The target is a Roadblock/LAMTOR2 domain-containing protein from Nitrososphaera: MAEAKQFCADVLALDPSIRFAGVADSTGMSVHFVYRDGLVPLLSQEETVKSMLQAVLRSGTRVTLENKLGECAYTLSLYKKVKRVTIPLRPPTTSRPNAILMISLDANVNHDAVIDGKVMPFLQQARLEL

The starting design is an 87-residue minibinder: SVKEKIRRYTKEILEELGVKVKSEEDFKEKAKYYARNNPVVKRLLKIIMKMLVKKNKLSPEEVKELGKELEYLEELFDEVRESVANQ

Structure prediction before any mutation:
């Protein structure tokens, strides 16, 4: 069993602008997340779980487009108070995702620098070490 | 109303899955199917139901009545009712 909480903590540590990191599998039975220390969450715990399950459903819908558009690398949602990124997690043996990683960023951060510069390289390295 | 909110959330969930709904009867059939057979949908609907029950301070008897009104989701309402009763 992967240690999902530790994985989320590792992602959170990649950059100080990361507010939240969470992982949910494609069945929705496993949902884990961590917040940056000292942060007052914008969403309740129940709202967070609901939001992550909604993201799992959206990720599943996007997979149906991948035979025409190619693999979705991530999606970005820009809110006034926060930036949210959802990243499909794909096992090495298949192109189909089995989980999602959700990240919240501070609203005024350069999200490209964080996601493309730190998060995606970390995920690629972690996949190779499996 | 709580009934209408749950119905609206259920329709939004089916729409998010790309499920086309042709009629009210078709909606109920598909809602029942996905609530029983898709773990993400099941858990999401249960969380929504629990949040609305808590927000509106519904009794277990009122939750049972909602399950009768939304019969295609009655099994989930029964599970939510037991959860509320055990707290």
């Amino acid at each position: 069993m992967a240690e999902a909480k530790q994985f989320c903590a590792d992602v959170l540590a990649l950059d100080p602008s990361i507010r939240f990191a969470g992982v949910a599998d494609s069945t929705g039975m496993s949902v884990h997340f961590v917040y940056r220390d000292g942060l007052v969450p914008l969403l309740s715990q129940e709202e967070t779980v609901k939001s992550m399950l909604q993201a799992v459903l959206r990720s599943g819908t996007r997979v149906t487009l991948e035979n025409k558009l190619g693999e979705c690398a991530y999606t970005l949602s820009l809110y006034k108070k926060v930036k949210r990124v959802t990243i499909p997690l794909r096992p090495p043996t298949t192109s189909r995702p089995n989980a999602i990683l959700m990240i919240s960023l501070d609203a005024n951060v350069n999200h490209d620098a964080v996601i493309d510069g730190k998060v995606m390289p970390f995920l690629q390295q972690a996949r190779l070490e499996l | 109303s709580v009934k209408e909110k749950i119905r609206r959330y259920t329709k939004e969930i089916l729409e998010e899955l790309g499920v086309k709904v042709k009629s009210e009867e078709d909606f109920k059939e598909k809602a029942k199917y996905y609530a029983r057979n898709n773990p993400v949908v099941k858990r999401l609907l249960k969380i929504i139901m629990k949040m609305l029950v808590k927000k509106n301070k519904l009794s277990p008897e009122e939750v049972k009545e909602l399950g009768k009104e939304l019969e295609y989701l009655e099994e989930l309402f029964d599970e939510v009712r037991e959860s509320v009763a055990n707290q």

The site centres on a helical stretch of the target from E46 to T61, with hydrophobic L53, V56 and L57 lying between charged E46, E47 and K50 at one end and R58 at the other. The target's S26–M29 loop lies alongside, and the binder meets this surface with helices 1 and 3. All structures and binding effects are computed predictions, not measurements. Each mutant is made from and compared with the reference, the best design so far.

Incorporating P39L/L44D/K54Y is predicted to reduce affinity sharply. In the starting helix 3, P39 grazes the target loop, L44 rests against target K50, L53 and Q54, and K54 forms a salt bridge with target E46. The mutant cannot be placed reliably. Burying a carboxylate at position 44 is a plausible cause, although the edits are not separated.

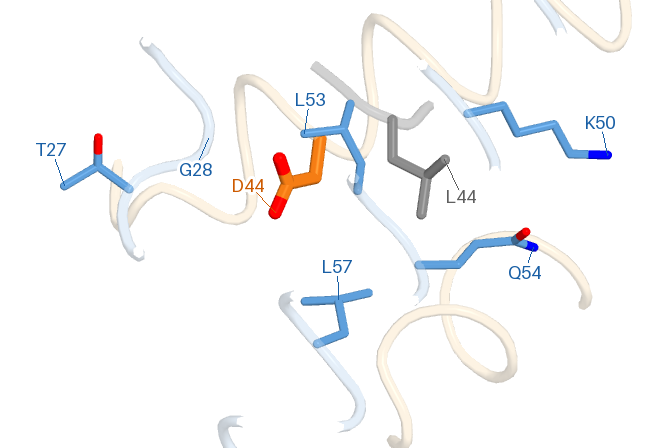
L44D, overlaid on the earlier pose near target K50, L53 and Q54, with the old side chain gray, the new one orange and target residues blue. Throughout, dashed lines are the polar contacts of just the one model drawn; the text follows the consensus of the predictions, so the two can differ.

The predicted affinity of Y9E/V40A/K50R is improved. On helix 1, E9 replaces tyrosine packing with a salt bridge to target K50. On helix 3, A40 keeps the backbone hydrogen bond to target T27 but sheds valine's packing against T27, L53, V56 and L57. Binder position 50 has no persistent contact either way. Binder V41 now reaches target L57, R43 bonds to the target M29 backbone, and M51 meets target E47. Charge pairing and a closer fit may both contribute. This mutant becomes the reference.

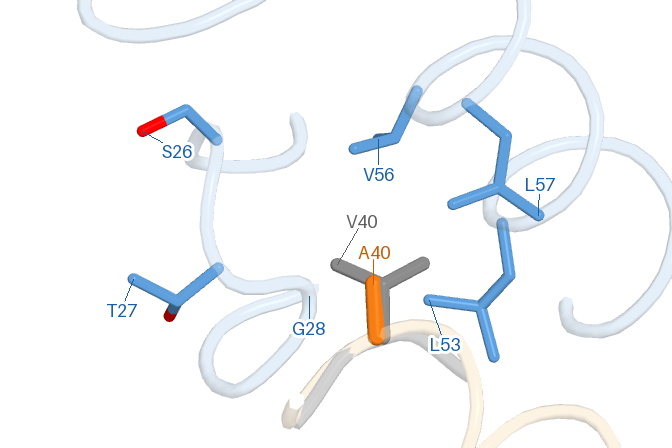
V40A beside target T27, L53, V56 and L57.

The binding outlook for E9L/V41K is likely strongly negative. Leucine cannot form the salt bridge to target K50, and lysine puts a charge where V41 touches hydrophobic target L57. Either could be costly, but no dependable pose emerges to distinguish them.

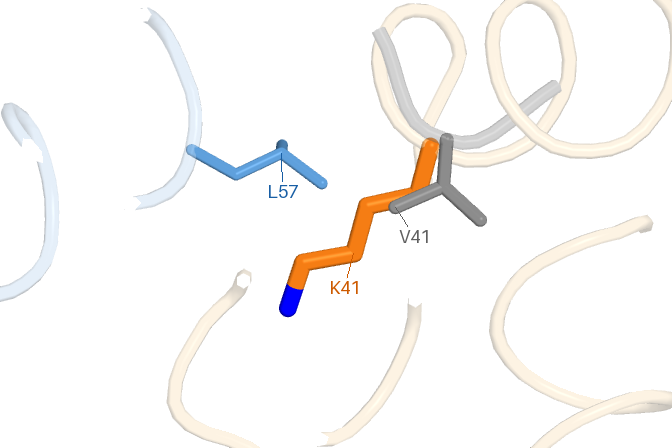
V41K overlaid on the earlier pose, beside target L57.

Relative to the reference, E9Q/P39I is expected to give a poorer binder. Neutral Q9 only brushes target K50, while I39 lies against target M29 as proline does. Binder L17 also loses contact with target L57. The missing salt bridge is the simplest inference, though P39I may share the cost.

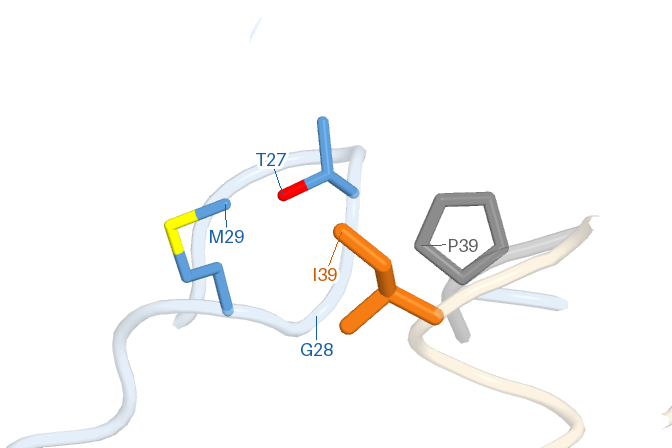
P39I beside target T27, G28 and M29.

Introducing A40H is predicted to lower affinity greatly. Histidine contacts target T27, G28, L53, V56 and L57 and hydrogen-bonds to the L53 backbone. However, the backbone bond to target T27 disappears, as does binder V41's contact with L57. The ring appears to wedge helix 3 out of position, so touching more of the target does not mean fitting it better.

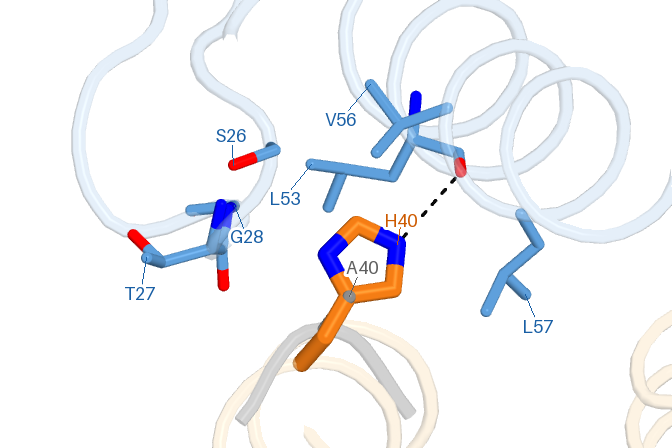
A40H among target T27, G28, L53, V56 and L57.

For L44D/K54N, computed affinity is severely compromised, and no reliable complex is obtained. Binder K54 only grazes target E46 in this reference, whereas L44 sits against target K50, L53 and Q54. As in the first mutant, suspicion falls on exchanging that central leucine for a short, charged side chain.

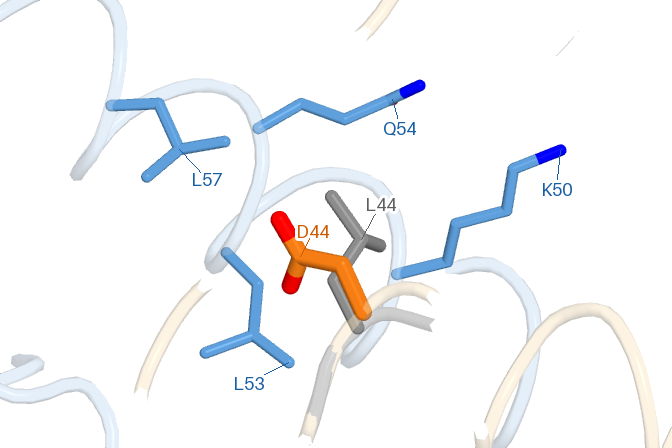
L44D overlaid on the earlier pose, near target K50, L53, Q54 and L57.

K54H has a likely neutral binding outlook. Histidine gives up lysine's marginal contact with target E46, suggesting that this edge of the interface contributes little here. The reference keeps K54.

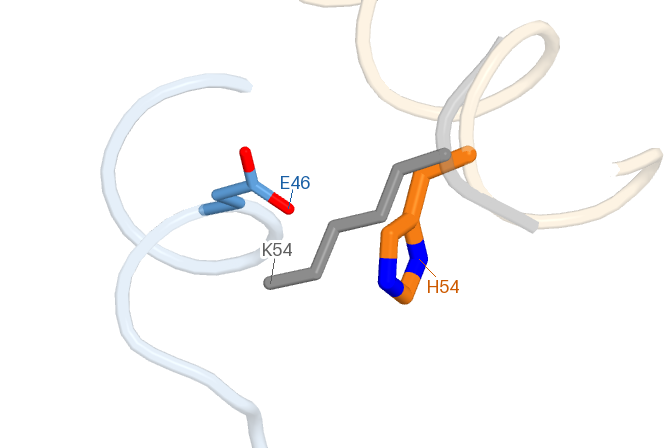
K54H near target E46.

Compared with the reference, E16D yields a better binder in the prediction. On helix 1, aspartate retains the packing and salt bridge with target R58 and the backbone hydrogen bond to target T61. Neighbouring L17 gains its own backbone bond to T61, while binder M51 loses target E47. A side chain shorter by one methylene may draw the end of helix 1 closer without sacrificing the charge pair. D16 is carried forward.

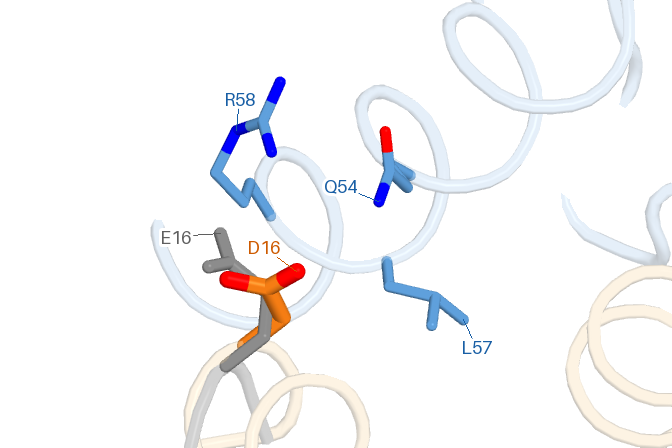
E16D beside target Q54, L57 and R58.

Incorporating L17Q/V41D/K54Y is expected to weaken binding substantially. Binder L17 and V41 both cover target L57 in the reference, and K54 pairs with target E46. The mutant's placement is too uncertain to assign contacts, but surrounding a leucine with polar and charged groups probably dismantles a hydrophobic anchor.

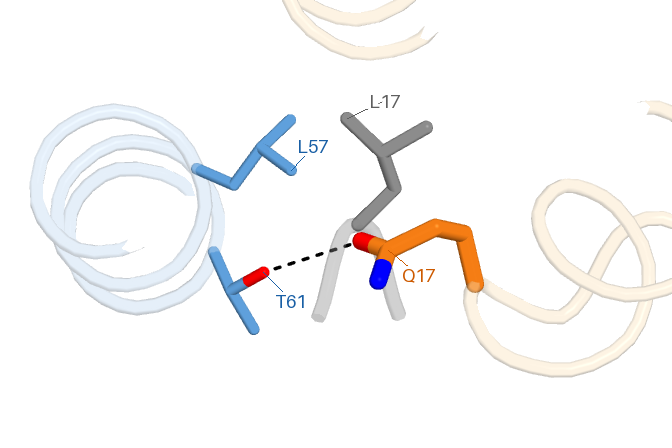
L17Q beside target L57 and T61.

Modelled affinity for R8Q/D16E is compromised. Position 8 on helix 1 holds no lasting contact with either side chain. E16 still pairs with target R58, but the backbone bond from binder L17 to target T61 is lost, mirroring the gain seen with aspartate.

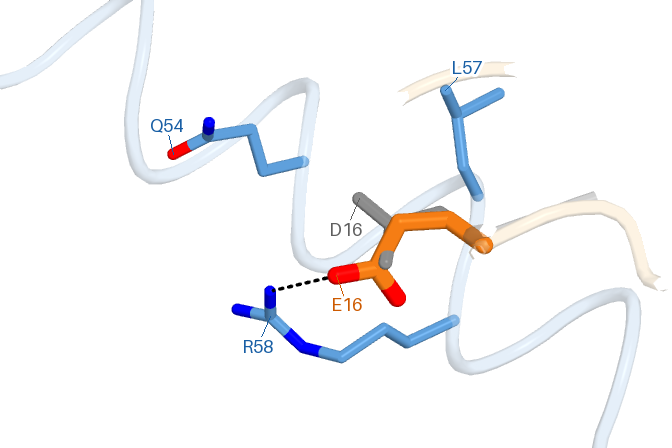
D16E beside target Q54, L57 and R58.

For I13V, the predicted effect on binding is neutral. Both side chains on helix 1 merely skim target L57, so losing one carbon seems tolerable. Added contacts from binder D16 to target L57 and binder M51 to target E47 bring no clear benefit, and I13 stays.

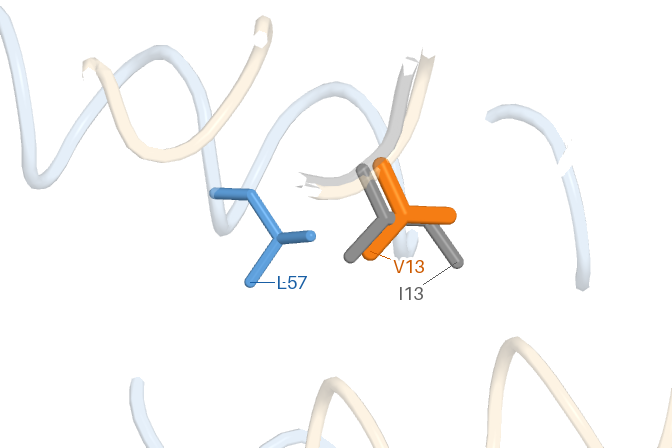
I13V near target L57.

Relative to the reference, R8Q alone is predicted to give an equivalent binder. Neither residue engages the target steadily, and the edit is not kept. This points to D16E as the source of the loss in R8Q/D16E.

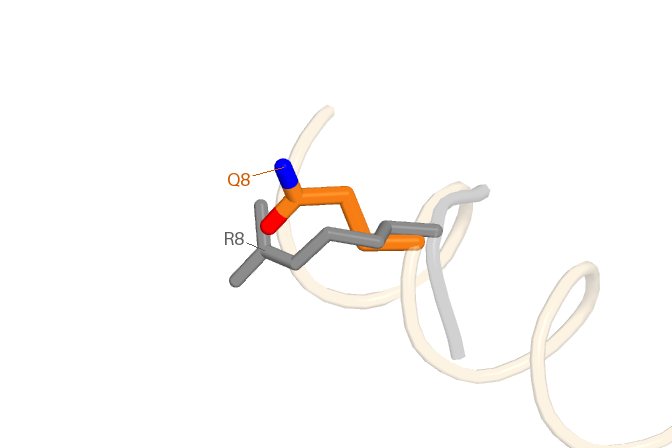
R8Q, with no target residue close enough to be drawn.

Introducing I47V/L70H is predicted to boost affinity. On helix 3, I47 touches target V49, whereas the smaller V47 lies against target K50, and binder M51 gains contacts with target E47 and K50. Position 70, in a binder loop, has no stable contact before or after. Repacking around valine is therefore the likelier explanation, although neither edit is tested alone. Both enter the reference.

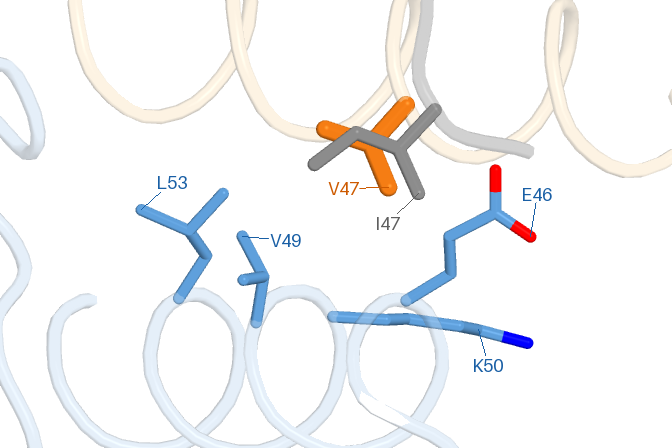
I47V among target E46, V49, K50 and L53.

The expected affinity of D16R/G18E/A40V is reduced. R16 faces target R58 with a like charge in place of a salt bridge, and binder L17 loses its bond to target T61. Loop residue E18 makes fuller contact with T61 than glycine does, and V40 regains packing against target T27, L53, V56 and L57 while keeping its backbone bond. Repulsion probably contributes, and the bulk at position 40 may too.

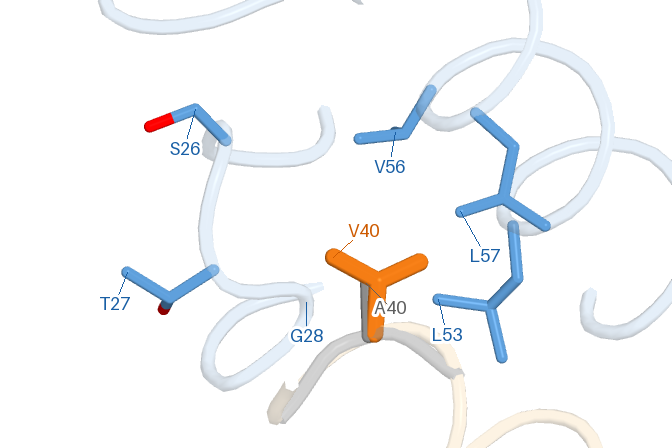
A40V beside target T27, L53, V56 and L57.

On the updated reference, the binding outlook for R8Q is again likely neutral. Position 8 still forms no sustained contact, consistent with a place outside the interface, and arginine is retained.

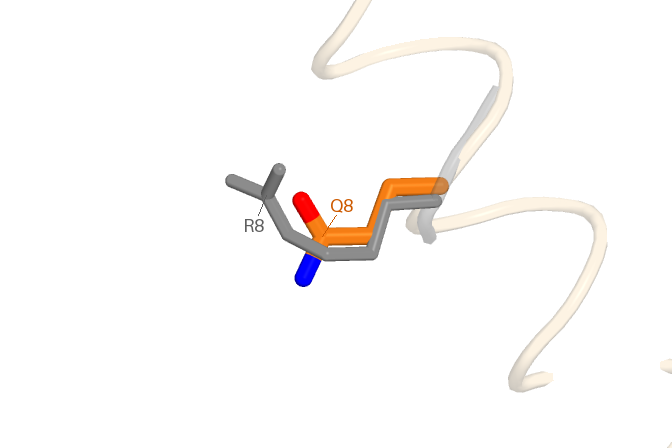
R8Q, without any target residue near enough to show.

Against the reference, N38D/A40K/V41L is modelled as a far poorer binder. In the binder loop before helix 3, D38 loses asparagine's faint contact with target L57. K40 keeps the backbone bond to target T27 and lies against T27, V56 and L57, but L41 no longer holds L57, and binder P39 leaves T27. A new contact between binder D16 and L57 does not compensate. Larger residues at 40 and 41 may disturb the fit, though the individual effects are unresolved.

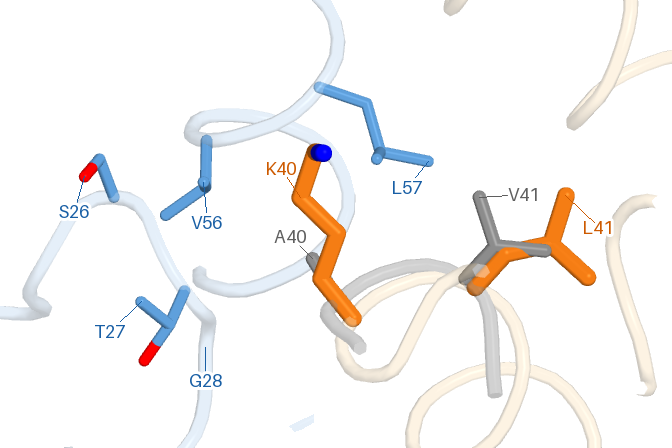
A40K/V41L beside target T27, V56 and L57.

Incorporating E9D/I13M/R43F is predicted to cut affinity markedly. D9 preserves the salt bridge to target K50, while M13 touches target L57 more lightly than isoleucine. F43 contacts target G28 and L53 but cannot donate arginine's hydrogen bonds to the G28 and M29 backbone. Their loss is a reasonable, unisolated explanation, and new packing of binder D16 against target L57 and binder A40 against target T27 does not offset the decline.

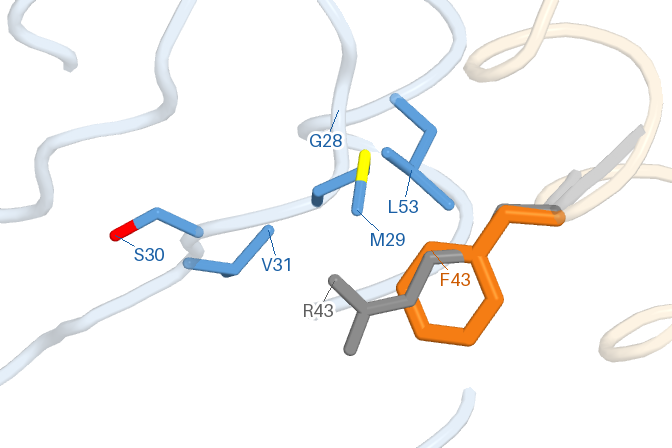
R43F beside target G28, M29 and L53.

For E9Y/V47I/I48Q, predicted affinity is heavily compromised. Y9 loses the salt bridge to target K50, I47 shifts from K50 to target E46 and V49, and Q48 still touches K50 but is more polar. Binder M51 loses target E47 and K50, and R43 loses its bond to target M29. The edits together appear to loosen the binder's hold around the target lysine.

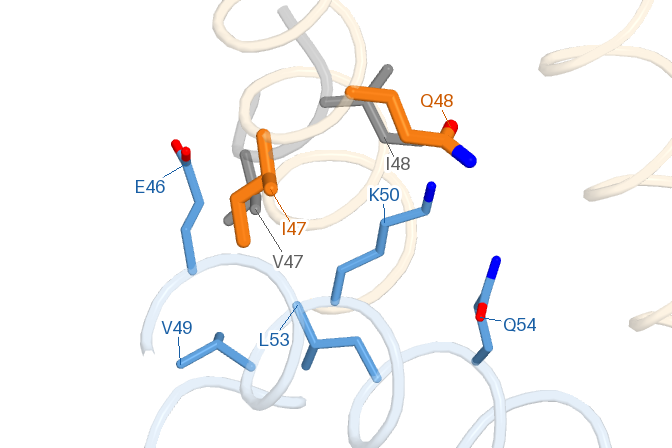
V47I/I48Q beside target E46, V49 and K50.

The best design carries Y9E/E16D/V40A/I47V/K50R/L70H and is predicted to bind far better than the start, with a confidently modelled interface: SVKEKIRRETKEILEDLGVKVKSEEDFKEKAKYYARNNPAVKRLLKVIMRMLVKKNKLSPEEVKELGKEHEYLEELFDEVRESVANQ

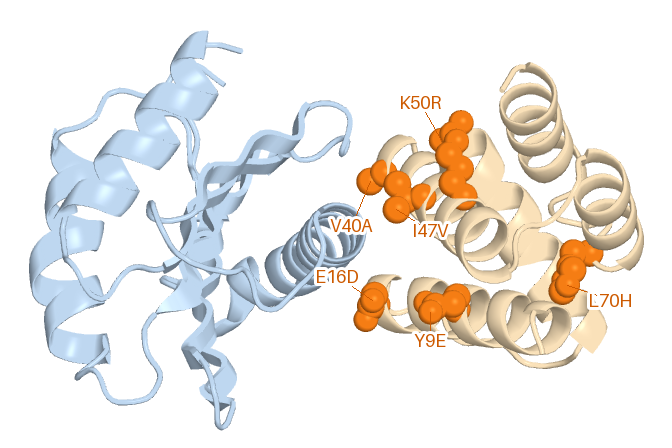
The final complex, with the target pale blue, the binder pale orange and side chains that differ from the start as orange spheres.

The predictions favor a hydrophobic centre flanked by matched charges. Binder L44 sits against target K50, L53 and Q54, while binder I13, L17 and V41 cover target L57. Target K50 is best served by a glutamate at binder position 9, with nonpolar V47, I48 and M51 around it. Target R58 calls for an acid at position 16, where aspartate over glutamate is the only gain traced to a single edit. At the target loop, the preferred arrangement is a small A40, backbone-bonded to T27, and an R43 that donates hydrogen bonds to G28 and M29.

The predictions disfavor bulk at binder position 40, most directly histidine. On the evidence of combined edits, they also argue against charge at 41 or 44, polar residues at 17 or 48, a positive residue at 16, and removal of the acid at 9 or the hydrogen-bond donor at 43. Binder positions 8 and 54 appear more forgiving, and 50 and 70 have no evident role in the interface.